# Nanobody mutants against a ribonuclease P protein component

The target was the ribonuclease P protein component of an unclassified Spiroplasma, possibly a single domain of it.

Target sequence: MKNSRIIKKNYEFEKIITKKNFLKNQSFVIYSIKNNENILKYGISVSKKNWKAWERNKIKRQVRSIIWEYIKTSENHSVDIIVMVRKEFEKKSFNENTNEFIKLVNKLRK

Starting nanobody, numbered sequentially along the chain: QVKLEESGGGLVQAGGSLRLSCAASGSISNIKSMGWFRQAPGKEREFVADIRLVSGSTYYADSVKGRFTIYRDNYKNTVYLQMNSLKPEDTAVYYCNAFDYDDGDQYWGQGTQVTVSS

In silico complex, binder last:
């Protein structure tokens, strides 16, 4: 749960996104790349074109909570992910978005 | 929608050069990057190069680093792939790709054939 799980640097985001290995549903686009650390690392991106700053901060807090709940209840992944939040996210409840996240991340285990 | 028009492919001898062009038109305001993929017969489509339209940052597959250069024309919504020191293994159909990575939306050109003879 420490800072070692959080991807913050822009060049790391761009590295992962550039590979264009992604899955999407109504709420999320999730980009991924394998790591060798037996840990899920994540970054979150919320577009300025859809939301104001306070809305983006609120969404990031909700997504962090979703990711943390997944980490606490699931087996370790060796993967780095970038979670992009789609407009439909705001039309769904926290529990619905939690289910949308779990659906996508579980596909990465294949 | 987004339309991509490719040009510049052709036949060239090993060691030669080609420049590919891709012009984007239509609803392009959400496009965040443009780039190139290629597909040789019997192989899967593979990444070649990408450029971020705002930052200008470029990314290359290891197999083309130092030989290929991607760049854009700020005024024409056009990206270019300069391919130098071409090898027979560069023979493929090259596809322009435009990408809205916030929504995971991709657009593809029809492809242009590049053939490198030994």
């Amino acid at each position: 749960m420490k800072n070692s799980r959080i991807i913050k640097k822009n060049y790391e985001f761009e590295k992962i996104i550039t590979k264009k290995n992604f899955l999407k549903n109504q709420s999320f686009v999730i980009y991924s790349i394998k790591n060798n650390e037996n840990i899920l690392k994540y970054g979150i991106s919320v577009s300025k074109k859809n939301w104001k700053a306070w809305e983006r901060n609120k969404i990031k807090r909700q997504v962090r909570s979703i990711i943390w709940e997944y980490i606490k209840t699931s087996e370790n992944h060796s993967v780095d992910i970038i979670v992009m939040v789609r407009k439909e996210f705001e039309k769904k409840s926290f529990n619905e978005n939690t289910n949308e996240f779990i659906k996508l991340v579980n596909k990465l285990r294949k | 929608q987004v339309k991509l028009e490719e040009s510049g492919g052709g036949l060239v001898q090993a060691g030669g050069s080609l420049r590919l062009s891709c012009a984007a038109s239509g609803s392009i305001s959400n496009i965040k990057s443009m780039g190139w993929f290629r597909q040789a017969p019997g192989k899967e489509r593979e990444f070649v190069a990408d450029i971020r339209l705002v930052s200008g940052s470029t990314y290359y597959a290891d197999s083309v680093k130092g030989r290929f250069t991607i760049y854009r024309d700020n005024y024409k919504n056009t990206v270019y792939l300069q391919m130098n020191s071409l090898k027979p293994e560069d023979t493929a159909v090259y596809y322009c790709n435009a990408f809205d990575y916030d929504d995971g939306d991709q657009y593809w050109g029809q492809g242009t054939q590049v053939t490198v003879s030994s």

All structures and binding outcomes here were computed, and none came from experiment.

## 1. G104D

For G104D, predicted binding was much lower than for the starting baseline. The backbone of CDR3 Gly104 had hydrogen-bonded to target Lys24, whereas the mutant could not be reliably placed on the target. The loop may have needed glycine's small size or flexibility.

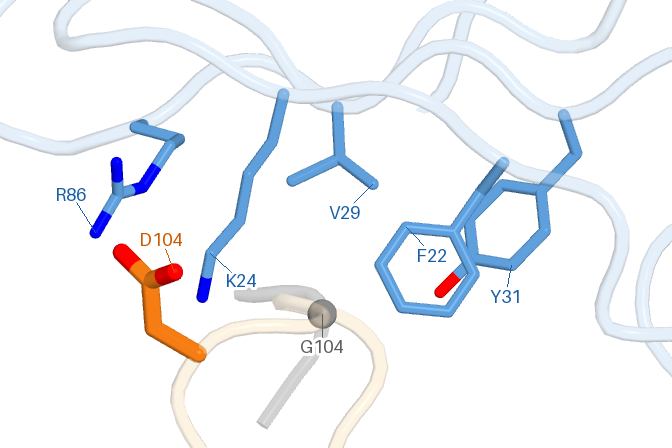
G104D overlaid on the baseline pose near target Phe22, Lys24 and Val29, with the old side chain gray, the new one orange and target residues blue. Only one of the repeated predictions is pictured each time, with dashes for its possible hydrogen bonds; the discussion ignores those that don't recur across predictions.

## 2. Y101K, D102H and D103K

This CDR3 mutant was likely a far poorer binder than the baseline, and its pose was uncertain. Binder Tyr101 had packed against target Ile17 and Met84, Asp102 had made only marginal contact, and Asp103 had paired with target Arg86. Added positive charge plausibly clashed with this basic surface, although no mutation was isolated.

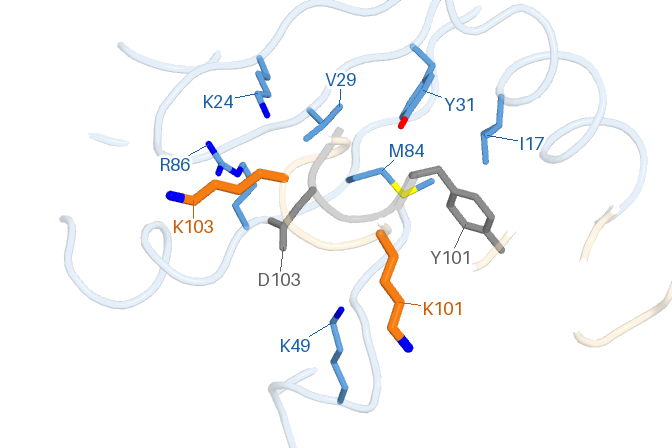
Y101K and D103K overlaid on the baseline pose near target Ile17, Lys24, Met84 and Arg86.

## 3. R52Y, Y59G and D105G

The expected effect of R52Y, Y59G and D105G on affinity was strongly detrimental, and no dependable pose emerged. CDR2 Arg52 and Tyr59 had engaged target Glu14 and Thr18, while CDR3 Asp105 had formed a salt bridge with target Lys24. Replacing all three probably removed too many anchors.

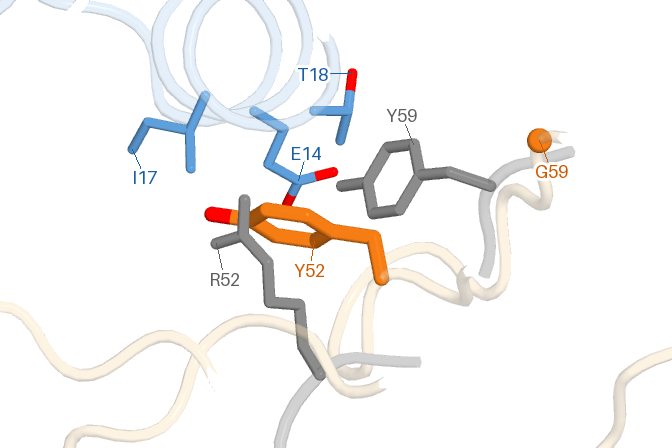
R52Y and Y59G beside target Glu14, Ile17 and Thr18.

## 4. S55R, F99M and Y101I

All told, the S55R, F99M and Y101I mutant was predicted to bind more strongly, and it became the baseline. In CDR3, Met99 preserved phenylalanine's packing against target Lys20, Phe22 and Tyr31. Ile101 kept the contact with target Ile17 and the backbone hydrogen bond to Tyr31, while trading packing on Met84 for Tyr31.

CDR2 position 55 went from grazing target Glu14 to having no stable partner, and binder Ser33 gained a hydrogen bond to target Lys20. Aliphatic side chains may have fitted the hydrophobic patch better, but individual contributions were unresolved.

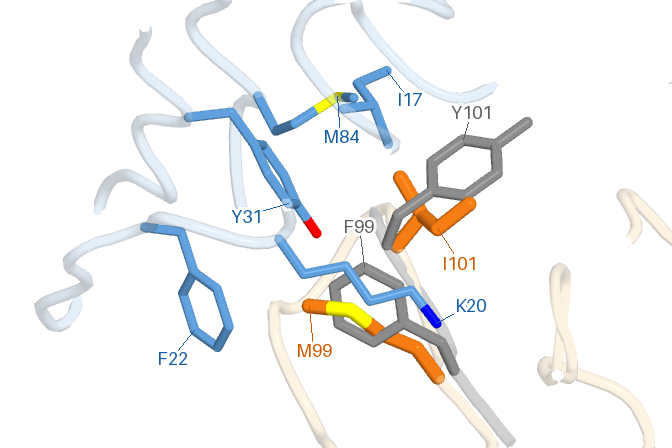
Y101I and F99M among target Ile17, Lys20, Phe22, Tyr31 and Met84.

## 5. R52E

For R52E, computed binding fell sharply, leaving no credible pose. Binder Arg52 had made a salt bridge with target Glu14 and a hydrogen bond to Thr18. Glutamate presumably put a repelling charge beside Glu14.

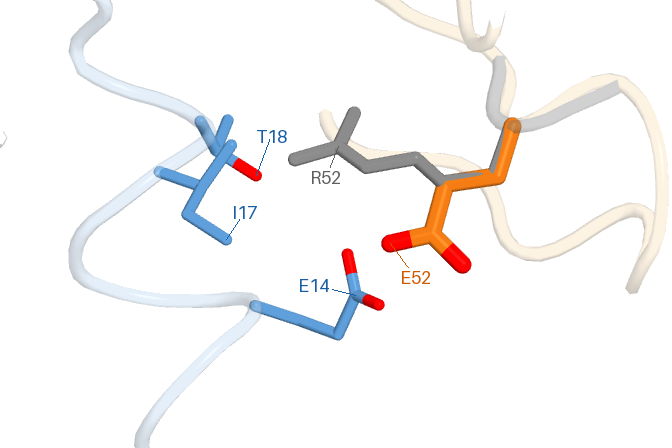
R52E overlaid on the baseline pose near target Glu14, Ile17 and Thr18.

## 6. N97D

N97D was predicted to make a far better binder and was carried forward. CDR3 Asn97 had hydrogen-bonded to target Lys20, whereas Asp97 packed against it and formed a salt bridge. Framework Phe47 also gained contact with target Lys19. Aspartate likely helped by complementing the lysine's charge with little change in shape.

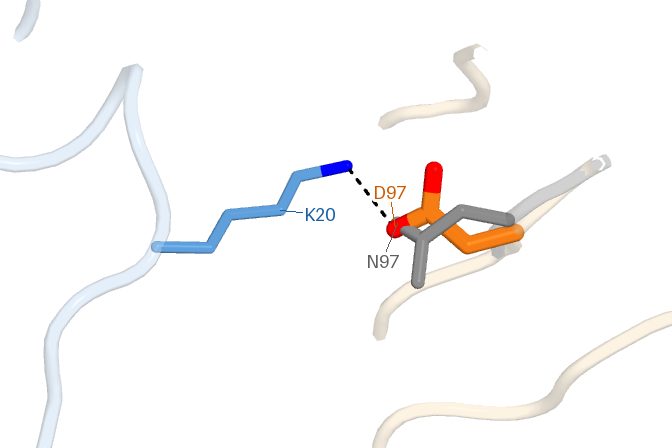
N97D beside target Lys20.

## 7. R52F

The modelled effect of R52F on affinity was beneficial, making this mutant the baseline. Binder position 52 exchanged its salt bridge and hydrogen bond for packing against target Glu14, Ile17 and Thr18, suggesting that this helix face preferred nonpolar cover. Binder Asp50 gained a hydrogen bond to target Thr18, and binder Arg55 settled against target Asn10 and Glu14.

The binder also lost the Ser33 hydrogen bond and Asp97 packing at target Lys20, along with the Phe47 contact at target Lys19.

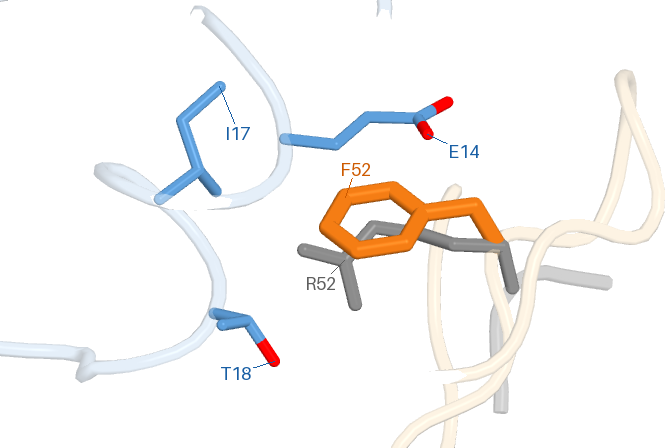
R52F beside target Glu14, Ile17 and Thr18.

## 8. F52M

Overall, the F52M mutant was predicted to bind about as well as the baseline, which kept Phe52. Methionine covered the same target residues, Glu14, Ile17 and Thr18, so an aromatic ring appeared unnecessary. Binder Asp50 lost its hydrogen bond to target Thr18, while binder Ser33 and Gln106 gained contacts with target Lys20 and Phe22, respectively.

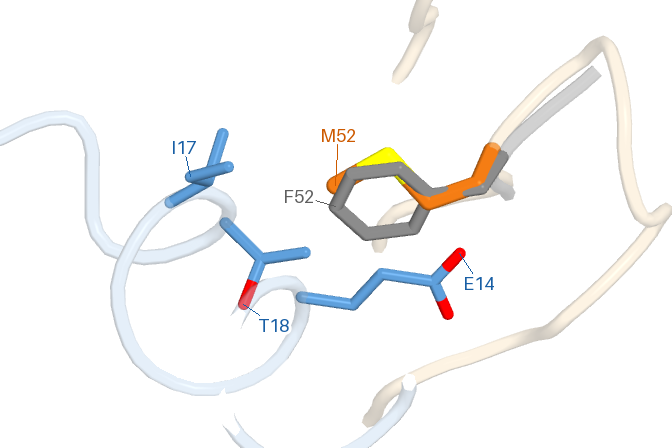
F52M beside target Glu14, Ile17 and Thr18.

## 9. R55K

For R55K, predicted binding held steady, and Arg55 was retained. The arginine had packed against target Asn10 and Glu14 and formed a salt bridge with the latter. Lysine kept only the Asn10 contact, suggesting that the bridge contributed little.

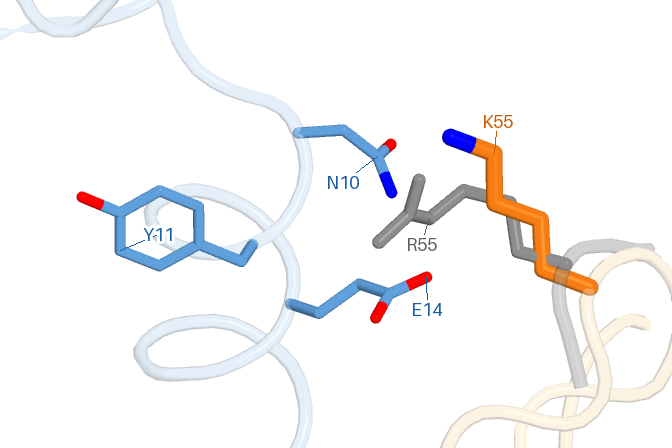
R55K near target Asn10, Tyr11 and Glu14.

## 10. D50W, F52K and D103V

The D50W, F52K and D103V mutant was likely a much poorer binder than the baseline, with no trustworthy pose. Binder Asp50 had paired with target Lys20, binder Asp103 with target Lys49 and Arg86, and binder Phe52 had covered the target helix. Removing two acids and charging a hydrophobic position could each have contributed.

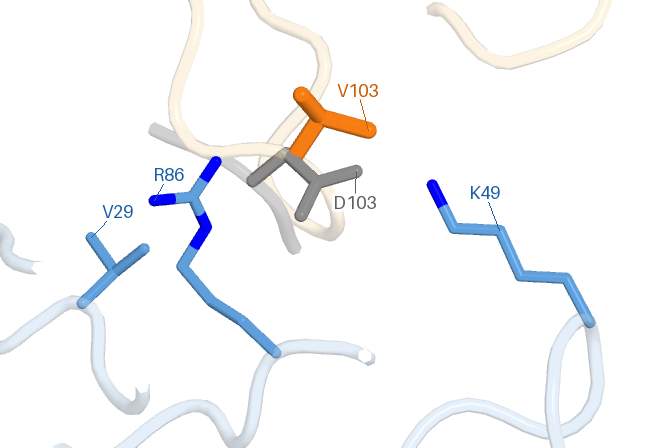
D103V overlaid on the baseline pose near target Val29, Lys49 and Arg86.

## 11. G104T

The computed effect of G104T on affinity was severely detrimental. Threonine still hydrogen-bonded to target Lys24 and added packing against Phe22 and Val29. However, binder Asp105 lost its salt bridge to target Lys24, and framework Phe37 lost contact with target Lys20. Together with G104D, this suggested that a side chain here disturbed the loop's fit.

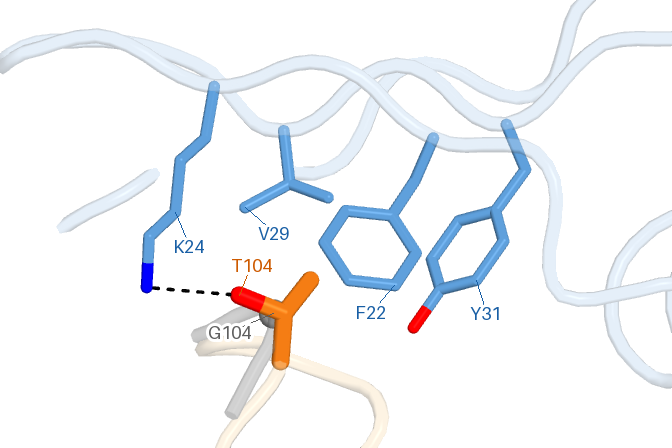
G104T among target Phe22, Lys24, Val29 and Tyr31.

## 12. R55S

On balance, the R55S mutant was expected to bind much like the baseline, which was unchanged. A hydrogen bond to target Glu14 replaced arginine's packing and salt bridge. This tolerance of the original serine suggested that the gain in mutant 4 came mainly from F99M, Y101I or both.

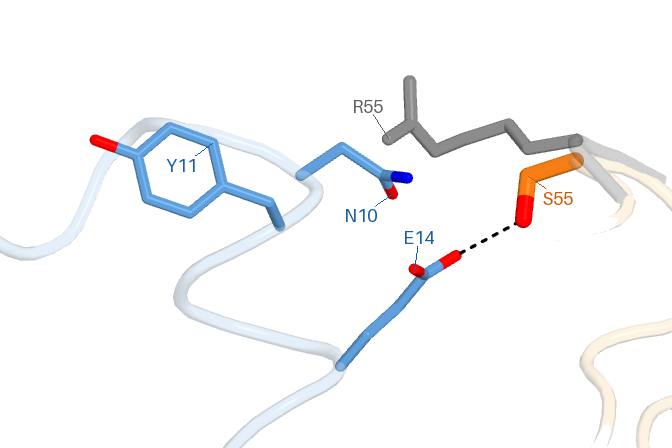
R55S near target Asn10, Tyr11 and Glu14.

## 13. S33Q, R55H and M99V

For S33Q, R55H and M99V, modelled binding was far lower. CDR1 position 33 remained a marginal contact, and binder His55 only grazed target Asn10 and Glu14. Binder Val99 still met target Lys20 but lost methionine's reach to Phe22 and Tyr31. The shorter side chain was a plausible cause, though it was not tested alone.

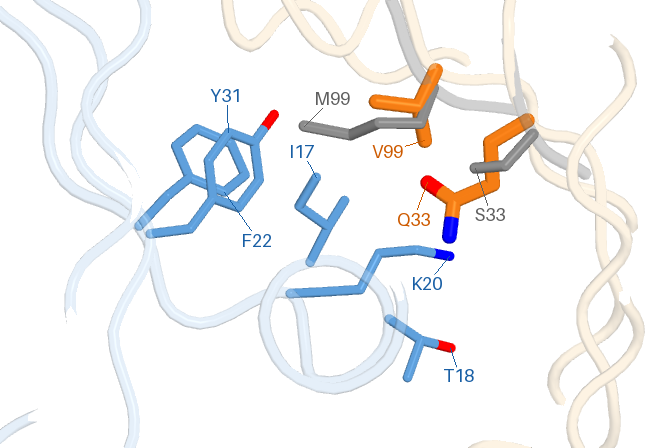
M99V and S33Q near target Ile17, Lys20, Phe22 and Tyr31.

## 14. N30Y, F52H and I101Y

Together, N30Y, F52H and I101Y likely gave a far poorer binder than the baseline. CDR1 Tyr30 packed against target Lys49, which asparagine had only brushed. Binder His52, however, lost the helix packing, and binder Tyr101 kept target Ile17 but lost Tyr31 and Met84. Contacts from binder Asp50 and Tyr59 also thinned. These losses apparently outweighed the new contact.

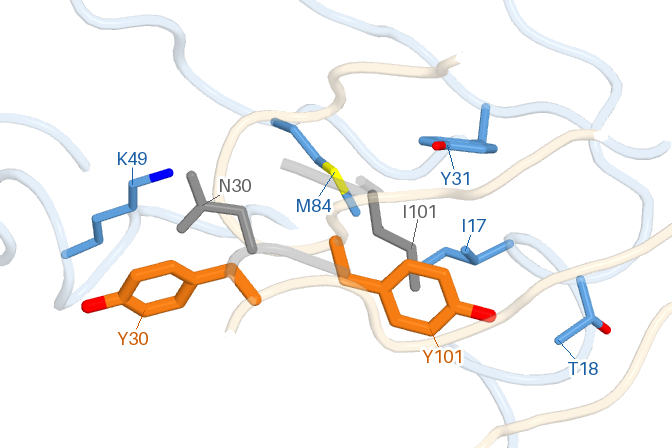
I101Y and N30Y near target Ile17, Tyr31, Lys49 and Met84.

## 15. D50W

The predicted effect of D50W on affinity was detrimental. In CDR2, tryptophan packed against target Thr18 and Lys20 but gave up aspartate's hydrogen bond and salt bridge to them. Binder Ile101 also lost contact with target Met84. Bulk seemed a poor substitute for charge pairing here.

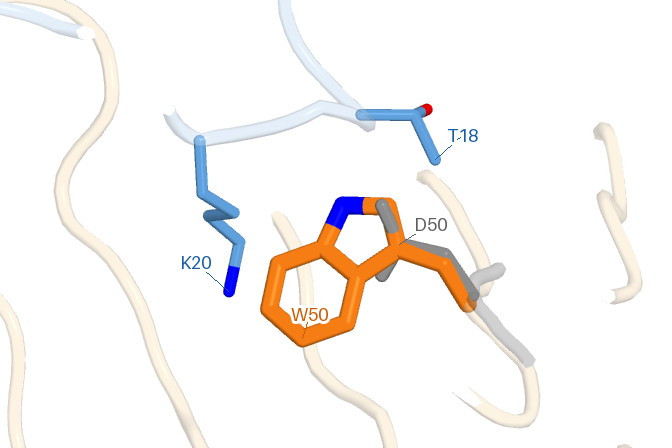
D50W beside target Thr18 and Lys20.

## 16. S33W, D97W and D102T

All told, the S33W, D97W and D102T mutant was predicted to bind far more weakly, and its pose was unresolved. In the baseline, binder Ser33 and Asp97 lay in only light contact with target Lys20, and binder Asp102 hydrogen-bonded to target Ser47. Two tryptophans may have crowded Lys20, and losing two negative charges may have compounded this.

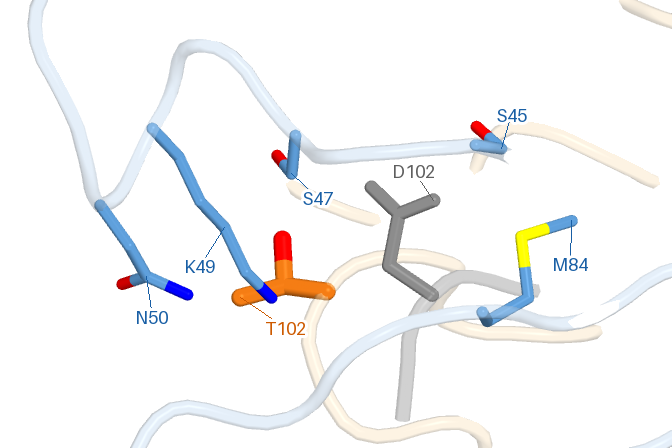
D102T overlaid on the baseline pose near target Ser45, Ser47 and Lys49.

## Final design and target preferences

The best design came from mutant 7 and carried R52F, S55R, N97D, F99M and Y101I. It had a confidently modelled interface and was predicted to bind far better than the starting nanobody.

Final sequence: QVKLEESGGGLVQAGGSLRLSCAASGSISNIKSMGWFRQAPGKEREFVADIFLVRGSTYYADSVKGRFTIYRDNYKNTVYLQMNSLKPEDTAVYYCDAMDIDDGDQYWGQGTQVTVSS

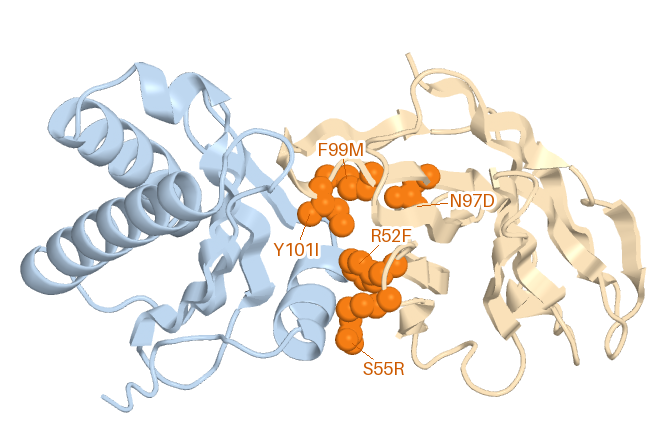
The final complex, with the target pale blue, the binder pale orange and side chains that differ from the start as orange spheres.

The predictions favored acidic binder residues facing the target's basic ones: Asp50 at Lys20, Asp103 at Lys49 and Arg86, and Asp105 at Lys24. Binder Asp97 brought a large gain near target Lys20, although its direct contact was slight in the final model.

They also favored nonpolar packing. Phenylalanine or methionine at binder position 52 covered target Glu14, Ile17 and Thr18, with binder Tyr59 alongside. Binder Met99 and Ile101, supported as a pair, covered target Ile17, Lys20, Phe22, Tyr31 and Met84. Binder position 104 preferred glycine, whereas position 55 accepted arginine, lysine or serine.

Changes to avoid, according to single mutants, were glutamate at binder position 52, tryptophan at 50, and aspartate or threonine at 104. Combined mutants argued less decisively against shortening Met99 or making CDR3 more positive.